Researcher: The target is an SgcJ/EcaC family oxidoreductase from Pseudomonadota. Its site combines strands, neighbouring loops and part of a helix, and the design is a 79-residue minibinder.

Target sequence: MSHDSDRVAAVARAWSAAATPWDADALAALYSTDALLFGGRAGHSVGVAEIGEYFRSYDGVIQSGSLDLFNQRIARIGETALLAQGFCTFAFVLAGGRDTRSVLRATWLLDWGDGRTLIRAHHFSPVPEAPPLGD

Starting binder: GELEDFDFDSEEDRERIRRLLERNGLYISSSGLDDAEDFVAAVAFQYDFAFGPPGPFPSSSAEERAALQRFLRTLARRQ

Predicted starting complex, target first:
């Protein structure tokens, strides 16, 4: 297993740990100050403060969560960054105790130029079946 | 053509919705068929989390169910 693949796995474990139980501040702390997030909602979360608000918007909705990455491709970017792209499963326990899982496409840009590996950019979205056409 | 609306209060239709979601990578636990309100909440969460509606998610039950009908019809057409 390569150092790059170990680094991606460690961030996924940290994400799951921050979500068990759901802790929006702990989740936001995994992102760099200037990070970018397109989650499943229409909006664009720019910077760690807005990313924190994104995760906080699920307070009282999500009890706990975990992130599993699979079918990942990793491209090294210089000496201190990488792009990881593939699929993820978000598994959530909701406030009523109900379990959900969502299989999505996901991209991470990870950066460790300042020592600690942080998520610099994150995008996740549904797997499309066909391109949208006008009705 | 347009599909008929799903009946969230019907256990049979909740199972049909569950299977439709699974074909699209969205999973709700099997206990989700017993309580219509809990099931609707789980479907609403998956819609919000994965497919993000264009505005704030509706807070009223009627608006929520209407939005979910549109979402589910979109998924059904992908078959």

How do they fit together?

Modeller: All structures and effects on binding here come from computation, and none is measured. Binder G25, Y27 and S29 form backbone hydrogen bonds with target V103, R101 and D99, pairing the two chains side by side. From the binder's third helix, F45 and F49 rest on a hydrophobic target patch around Y58 and F92, while D38 and D48 form salt bridges with target R98 and R41.

Researcher: What does Q to L at position 46 do?

Modeller: Binder Q46, in the third helix, lies against target T100 and hydrogen-bonds to the backbone of R101. The mutant is predicted to bind better than the start and becomes the running best. Leucine keeps the T100 contact without the hydrogen bond, suggesting that nonpolar packing is worth more here.

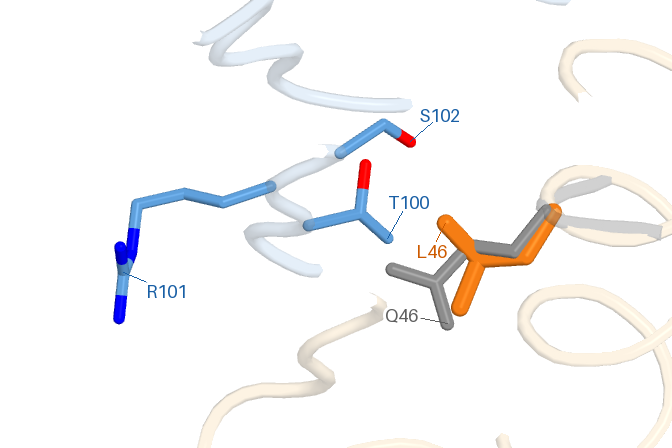
Q to L at position 46, with the old side chain gray, the new one orange, and target T100, R101 and S102 blue. Each close-up shows one of several predicted models, with close polar atoms joined by dashes; the description keeps to bonds found in a majority of the models.

Researcher: And G to I at position 52?

Modeller: This loop glycine makes a backbone hydrogen bond with target G40. Predicted binding is far weaker, so glycine stays. Isoleucine touches target R41 and A42, and binder D48 gains packing against R41, but the G40 bond disappears. A branched side chain may prevent the backbone shape that bond needs.

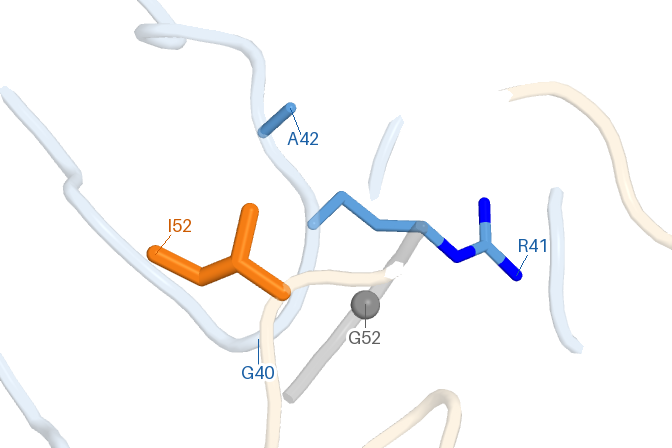
G to I at position 52, with target G40, R41 and A42.

Researcher: What about S to E at position 31?

Modeller: In the running best, this second-helix serine only grazes target R98. Predicted binding is about the same, and the mutation is dropped. The glutamate's backbone hydrogen-bonds to R98, apparently adding little.

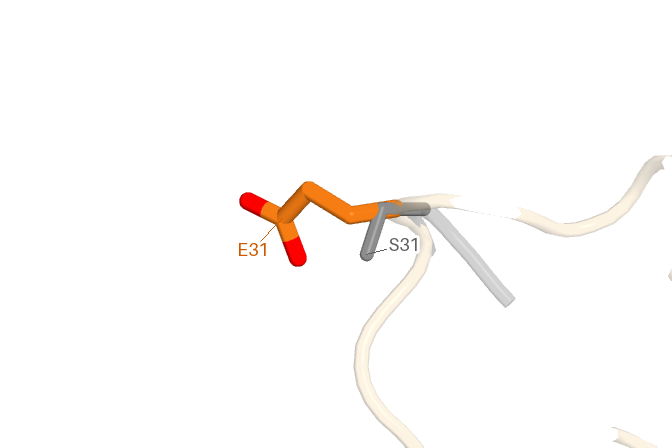
S to E at position 31, with no target residue close enough to draw.

Researcher: Take Y to F at position 27, A to D at position 42 and F to Y at position 51 together.

Modeller: Binder Y27, in the strand, pairs with and leans on target R101. In the third helix, A42 touches target R98 and F51 touches target P126. The modelled interaction gets stronger, and all three mutations join L46 in the running best.

Both aromatic positions keep their contacts, and D42 adds a salt bridge to R98, although binder I28 and G32 lose their contacts with that arginine. The new charge pair is a plausible reason, but no mutant separates the three effects.

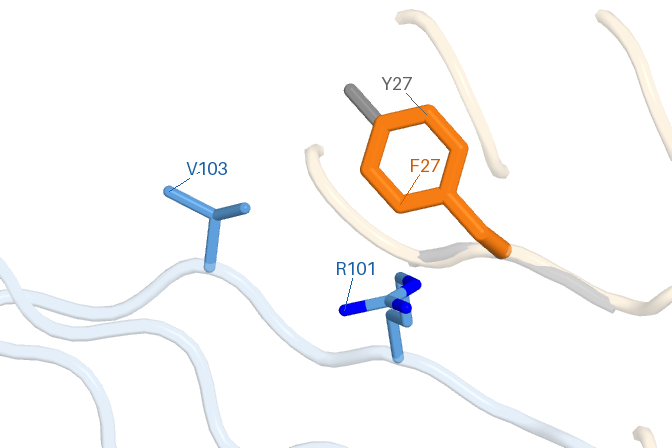
Y to F at position 27, with target R101 and V103.

Researcher: How about E to L at position 11, S to E at position 31 and D to N at position 38?

Modeller: Binder E11, in the first helix, has no lasting target contact. S31 brushes target R98, while D38 packs against it and forms a salt bridge. Predicted binding hardly changes, so none is kept. L11 and E31 gain no contacts, and N38 retains the packing with a hydrogen bond that may compensate for the lost bridge.

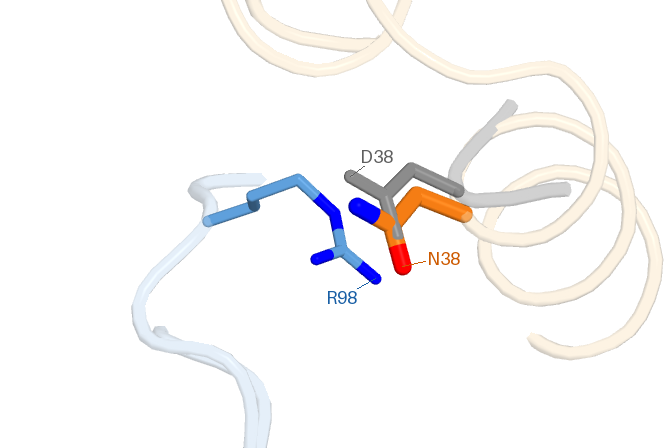
D to N at position 38, with target R98.

Researcher: And S to E at position 31 alone, on this running best?

Modeller: The serine again just skims target R98. The mutant is predicted to bind about equally well and is set aside. Glutamate also scarcely reaches R98, so a nearby opposite charge does not guarantee a salt bridge.

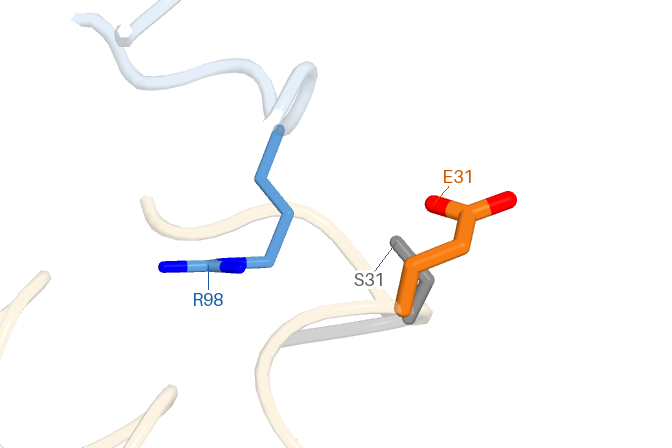
S to E at position 31, with target R98.

Researcher: What happens with A to E at position 41?

Modeller: Binder A41, in the third helix, makes only glancing contact with target R98. The modelled interaction stays about level, and alanine remains. Glutamate does form a salt bridge with R98, but binder D38 and D42 already pair with it, so another acid may be redundant.

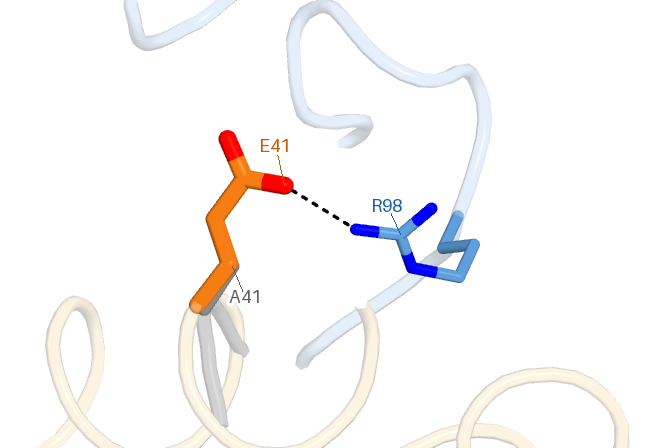
A to E at position 41, with target R98.

Researcher: Consider R to A at position 18, S to E at position 30 and D to N at position 38.

Modeller: Binder R18 and S30, in the first and second helices, lack steady target contacts, while D38 pairs with target R98. Predicted binding is similar, and the running best stands. A18 and E30 stay uninvolved, and N38 hydrogen-bonds to R98. Binder R78 loses a hydrogen bond to the backbone of target V127, with no evident net cost.

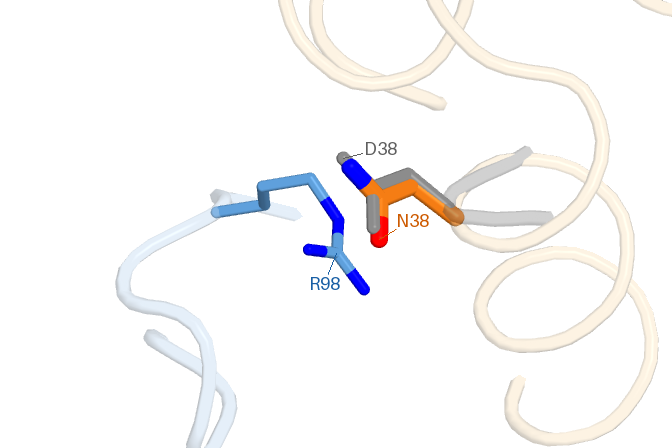
D to N at position 38, beside target R98.

Researcher: What of D to V at position 38, F to P at position 45 and Y to K at position 51?

Modeller: Binder D38 pairs with target R98, F45 nestles among target Y58, V61, I62, F92, L94 and T100, and Y51 rests on target P126. By the model, this mutant is far less likely to bind, and it is discarded. It cannot be placed reliably on the target, so its contacts are unknown. Proline removes a central ring and may distort the helix, though the other mutations could contribute.

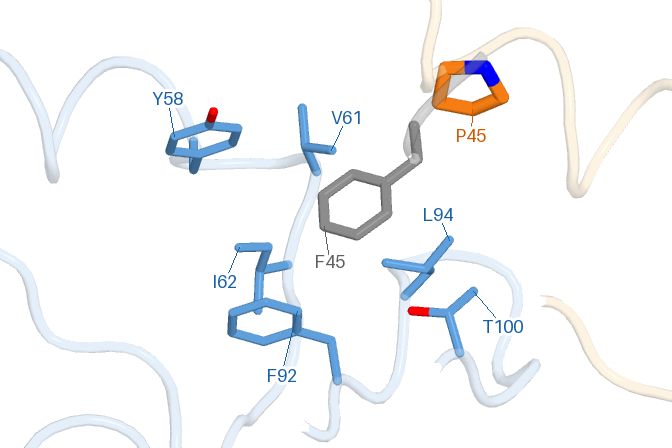
F to P at position 45, overlaid on the earlier design's pose, with target Y58, V61, I62, F92, L94 and T100.

Researcher: And L to I at position 26, D to H at position 38 and L to E at position 46?

Modeller: Binder L26, in the strand, lies against target S102, D38 pairs with target R98, and L46 touches target T100. The combination is predicted to diminish binding and is not kept.

I26 merely grazes target R101, and H38 touches R98 without a salt bridge. E46 keeps the T100 packing and hydrogen-bonds to T100 and S102. Binder I28 and D42 gain contacts with target T100 and L94, while R78 loses its bond to target V127. The new bonds may not repay the lost interactions or the cost of partly burying a charge, but no single cause is isolated.

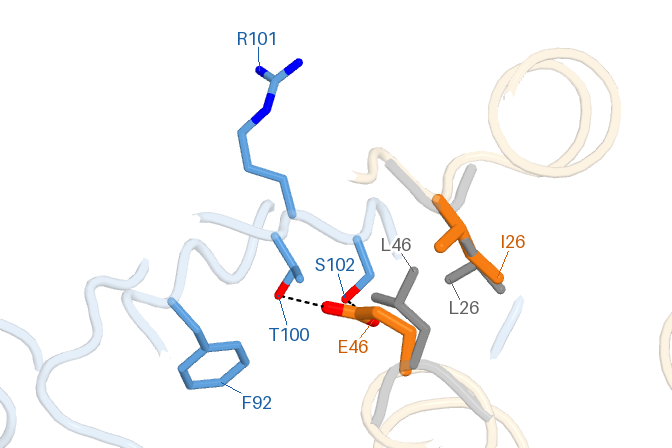
L to E at position 46 and L to I at position 26, with target F92, T100, R101 and S102.

Researcher: Take D to A at position 42, Y to F at position 51 and G to P at position 52.

Modeller: Binder D42 bridges to target R98, Y51 touches target P126, and G52 bonds to target G40. The mutant is predicted to bind much worse, leaving the running best in place.

Binder A42 and F51 keep their packing, but both salt bridges to R98 vanish, along with D38's packing and R78's bond to target V127. Binder I28 and S29 gain contacts around R98. P52 touches target G40 and R41 without the backbone bond. That echoes isoleucine at this position and suggests glycine matters, though the lost bridges may count too.

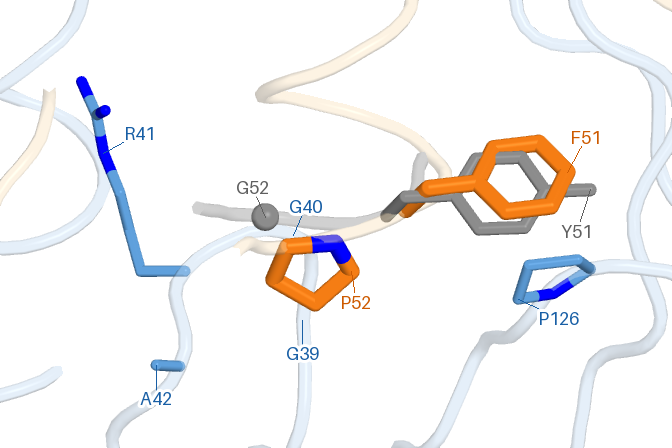
G to P at position 52 and Y to F at position 51, with target G39, G40, R41, A42 and P126.

Researcher: How about D to A at position 34, D to N at position 38 and Q to N at position 69?

Modeller: Binder D34 and Q69, in the second and fourth helices, have no persistent target contact, while D38 pairs with target R98. Predicted binding is essentially unchanged, and none is adopted. A34 and N69 gain nothing, and binder R78 loses its bond to target V127. N38's hydrogen bond to R98 again seems an adequate substitute for the bridge.

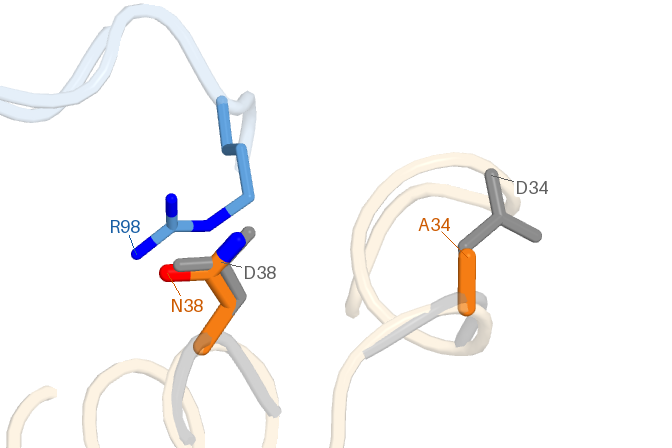
D to N at position 38 and D to A at position 34, with target R98.

Researcher: What does R to Q at position 23 do?

Modeller: This first-helix arginine only brushes target E129. The modelled interaction is about as strong, and arginine stays. Glutamine's contact is equally faint, so the charge probably contributes little.

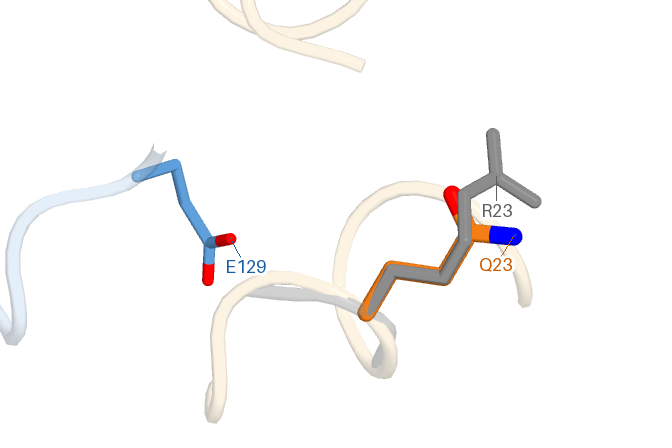
R to Q at position 23, with target E129.

Researcher: And S to E at position 30 alone?

Modeller: Binder S30 has no steady partner on the target. Predicted binding holds level, and the mutation is left out. Glutamate finds no partner either, which likely explains this.

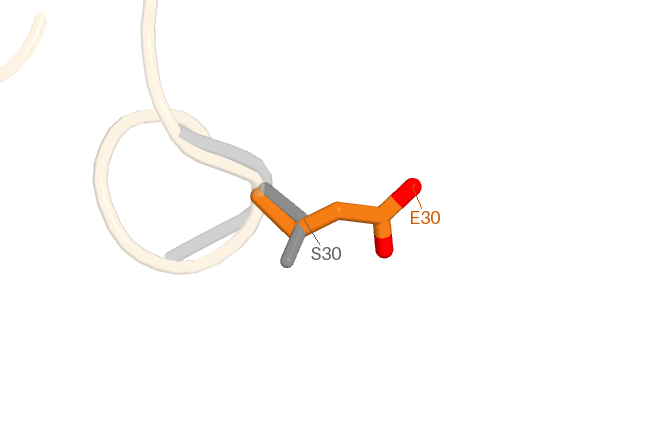
S to E at position 30, with no target residue close enough to draw.

Researcher: Consider F to Y at position 45, D to E at position 48 and A to S at position 50.

Modeller: In the binder's third helix, F45 covers the hydrophobic patch, D48 bridges to target R41 and hydrogen-bonds to Y58, and A50 skims target G40, L104 and P126. Predicted binding is much weaker, so none carries forward. No dependable bound arrangement emerges to explain why. Added hydroxyls and a longer acid may disturb a snug fit, but their effects cannot be separated.

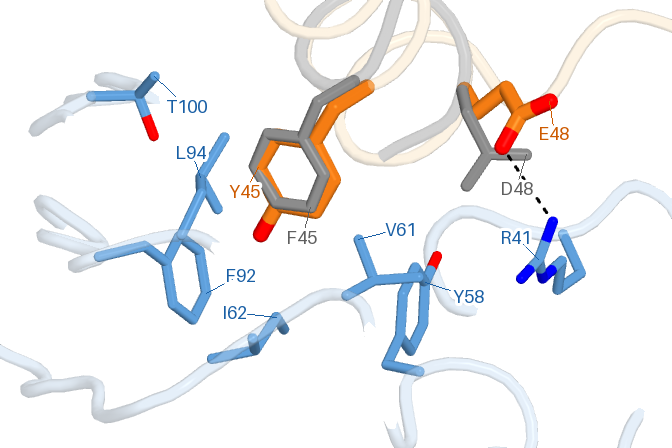
F to Y at position 45 and D to E at position 48, with target R41, Y58, V61, I62, F92, L94 and T100.

Researcher: What about A to P at position 36?

Modeller: Binder A36, early in the third helix, makes no lasting target contact. The mutant is predicted to bind about as well and is not retained. Proline also stays off the interface, and may be tolerated because it sits near the helix's start.

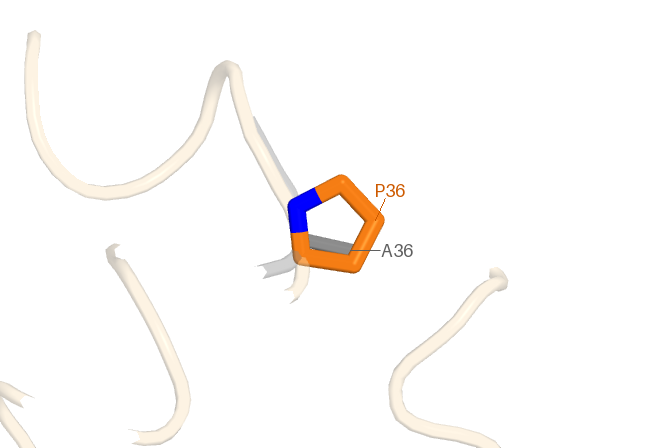
A to P at position 36, with no target residue close enough to draw.

Researcher: And S to P at position 61?

Modeller: Binder S61, in the fourth helix, has no stable target contact. Predicted binding is much the same, so serine stays. Binder R78 loses its bond to target V127, but proline itself remains outside the interface, probably explaining the tolerance.

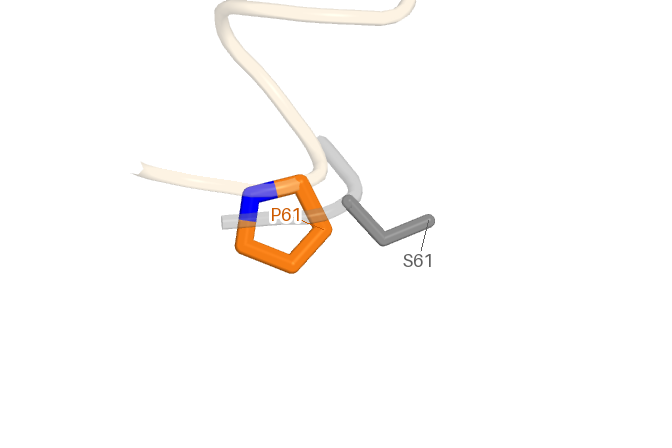
S to P at position 61, with no target residue close enough to draw.

Researcher: Which design is best overall?

Modeller: The one combining Y to F at position 27, A to D at position 42, Q to L at position 46 and F to Y at position 51. It is predicted to bind better than the start, with a confidently modelled interface.

Final binder: GELEDFDFDSEEDRERIRRLLERNGLFISSSGLDDAEDFVADVAFLYDFAYGPPGPFPSSSAEERAALQRFLRTLARRQ

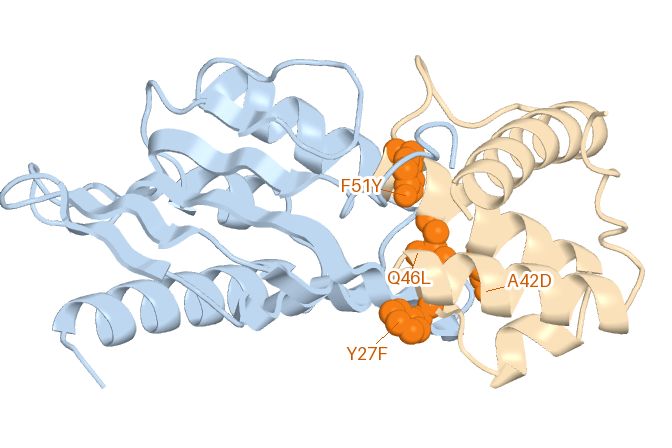
The whole final complex, with the target pale blue, the binder pale orange and side chains that differ from the start as orange spheres.

Researcher: What does this target want from a binder?

Modeller: The predictions favor backbone pairing from binder G25, F27 and S29 to target V103, R101 and D99, beside a helix that sets F45 and F49 on the hydrophobic patch, although F49 is never varied. They favor nonpolar L46 against target T100, and the best design has an aromatic ring at position 51 against target P126 and D48 reaching target R41 and Y58. Target R98 suits acidic partners at binder positions 38 and 42, with asparagine tolerated at 38 and no evident gain from further acids.

The predictions argue most directly against replacing binder G52, whose backbone bonds to target G40. They also disfavor combinations that disturb F45 and its neighbours or put a charge at position 46, while the mutations away from the interface make little difference.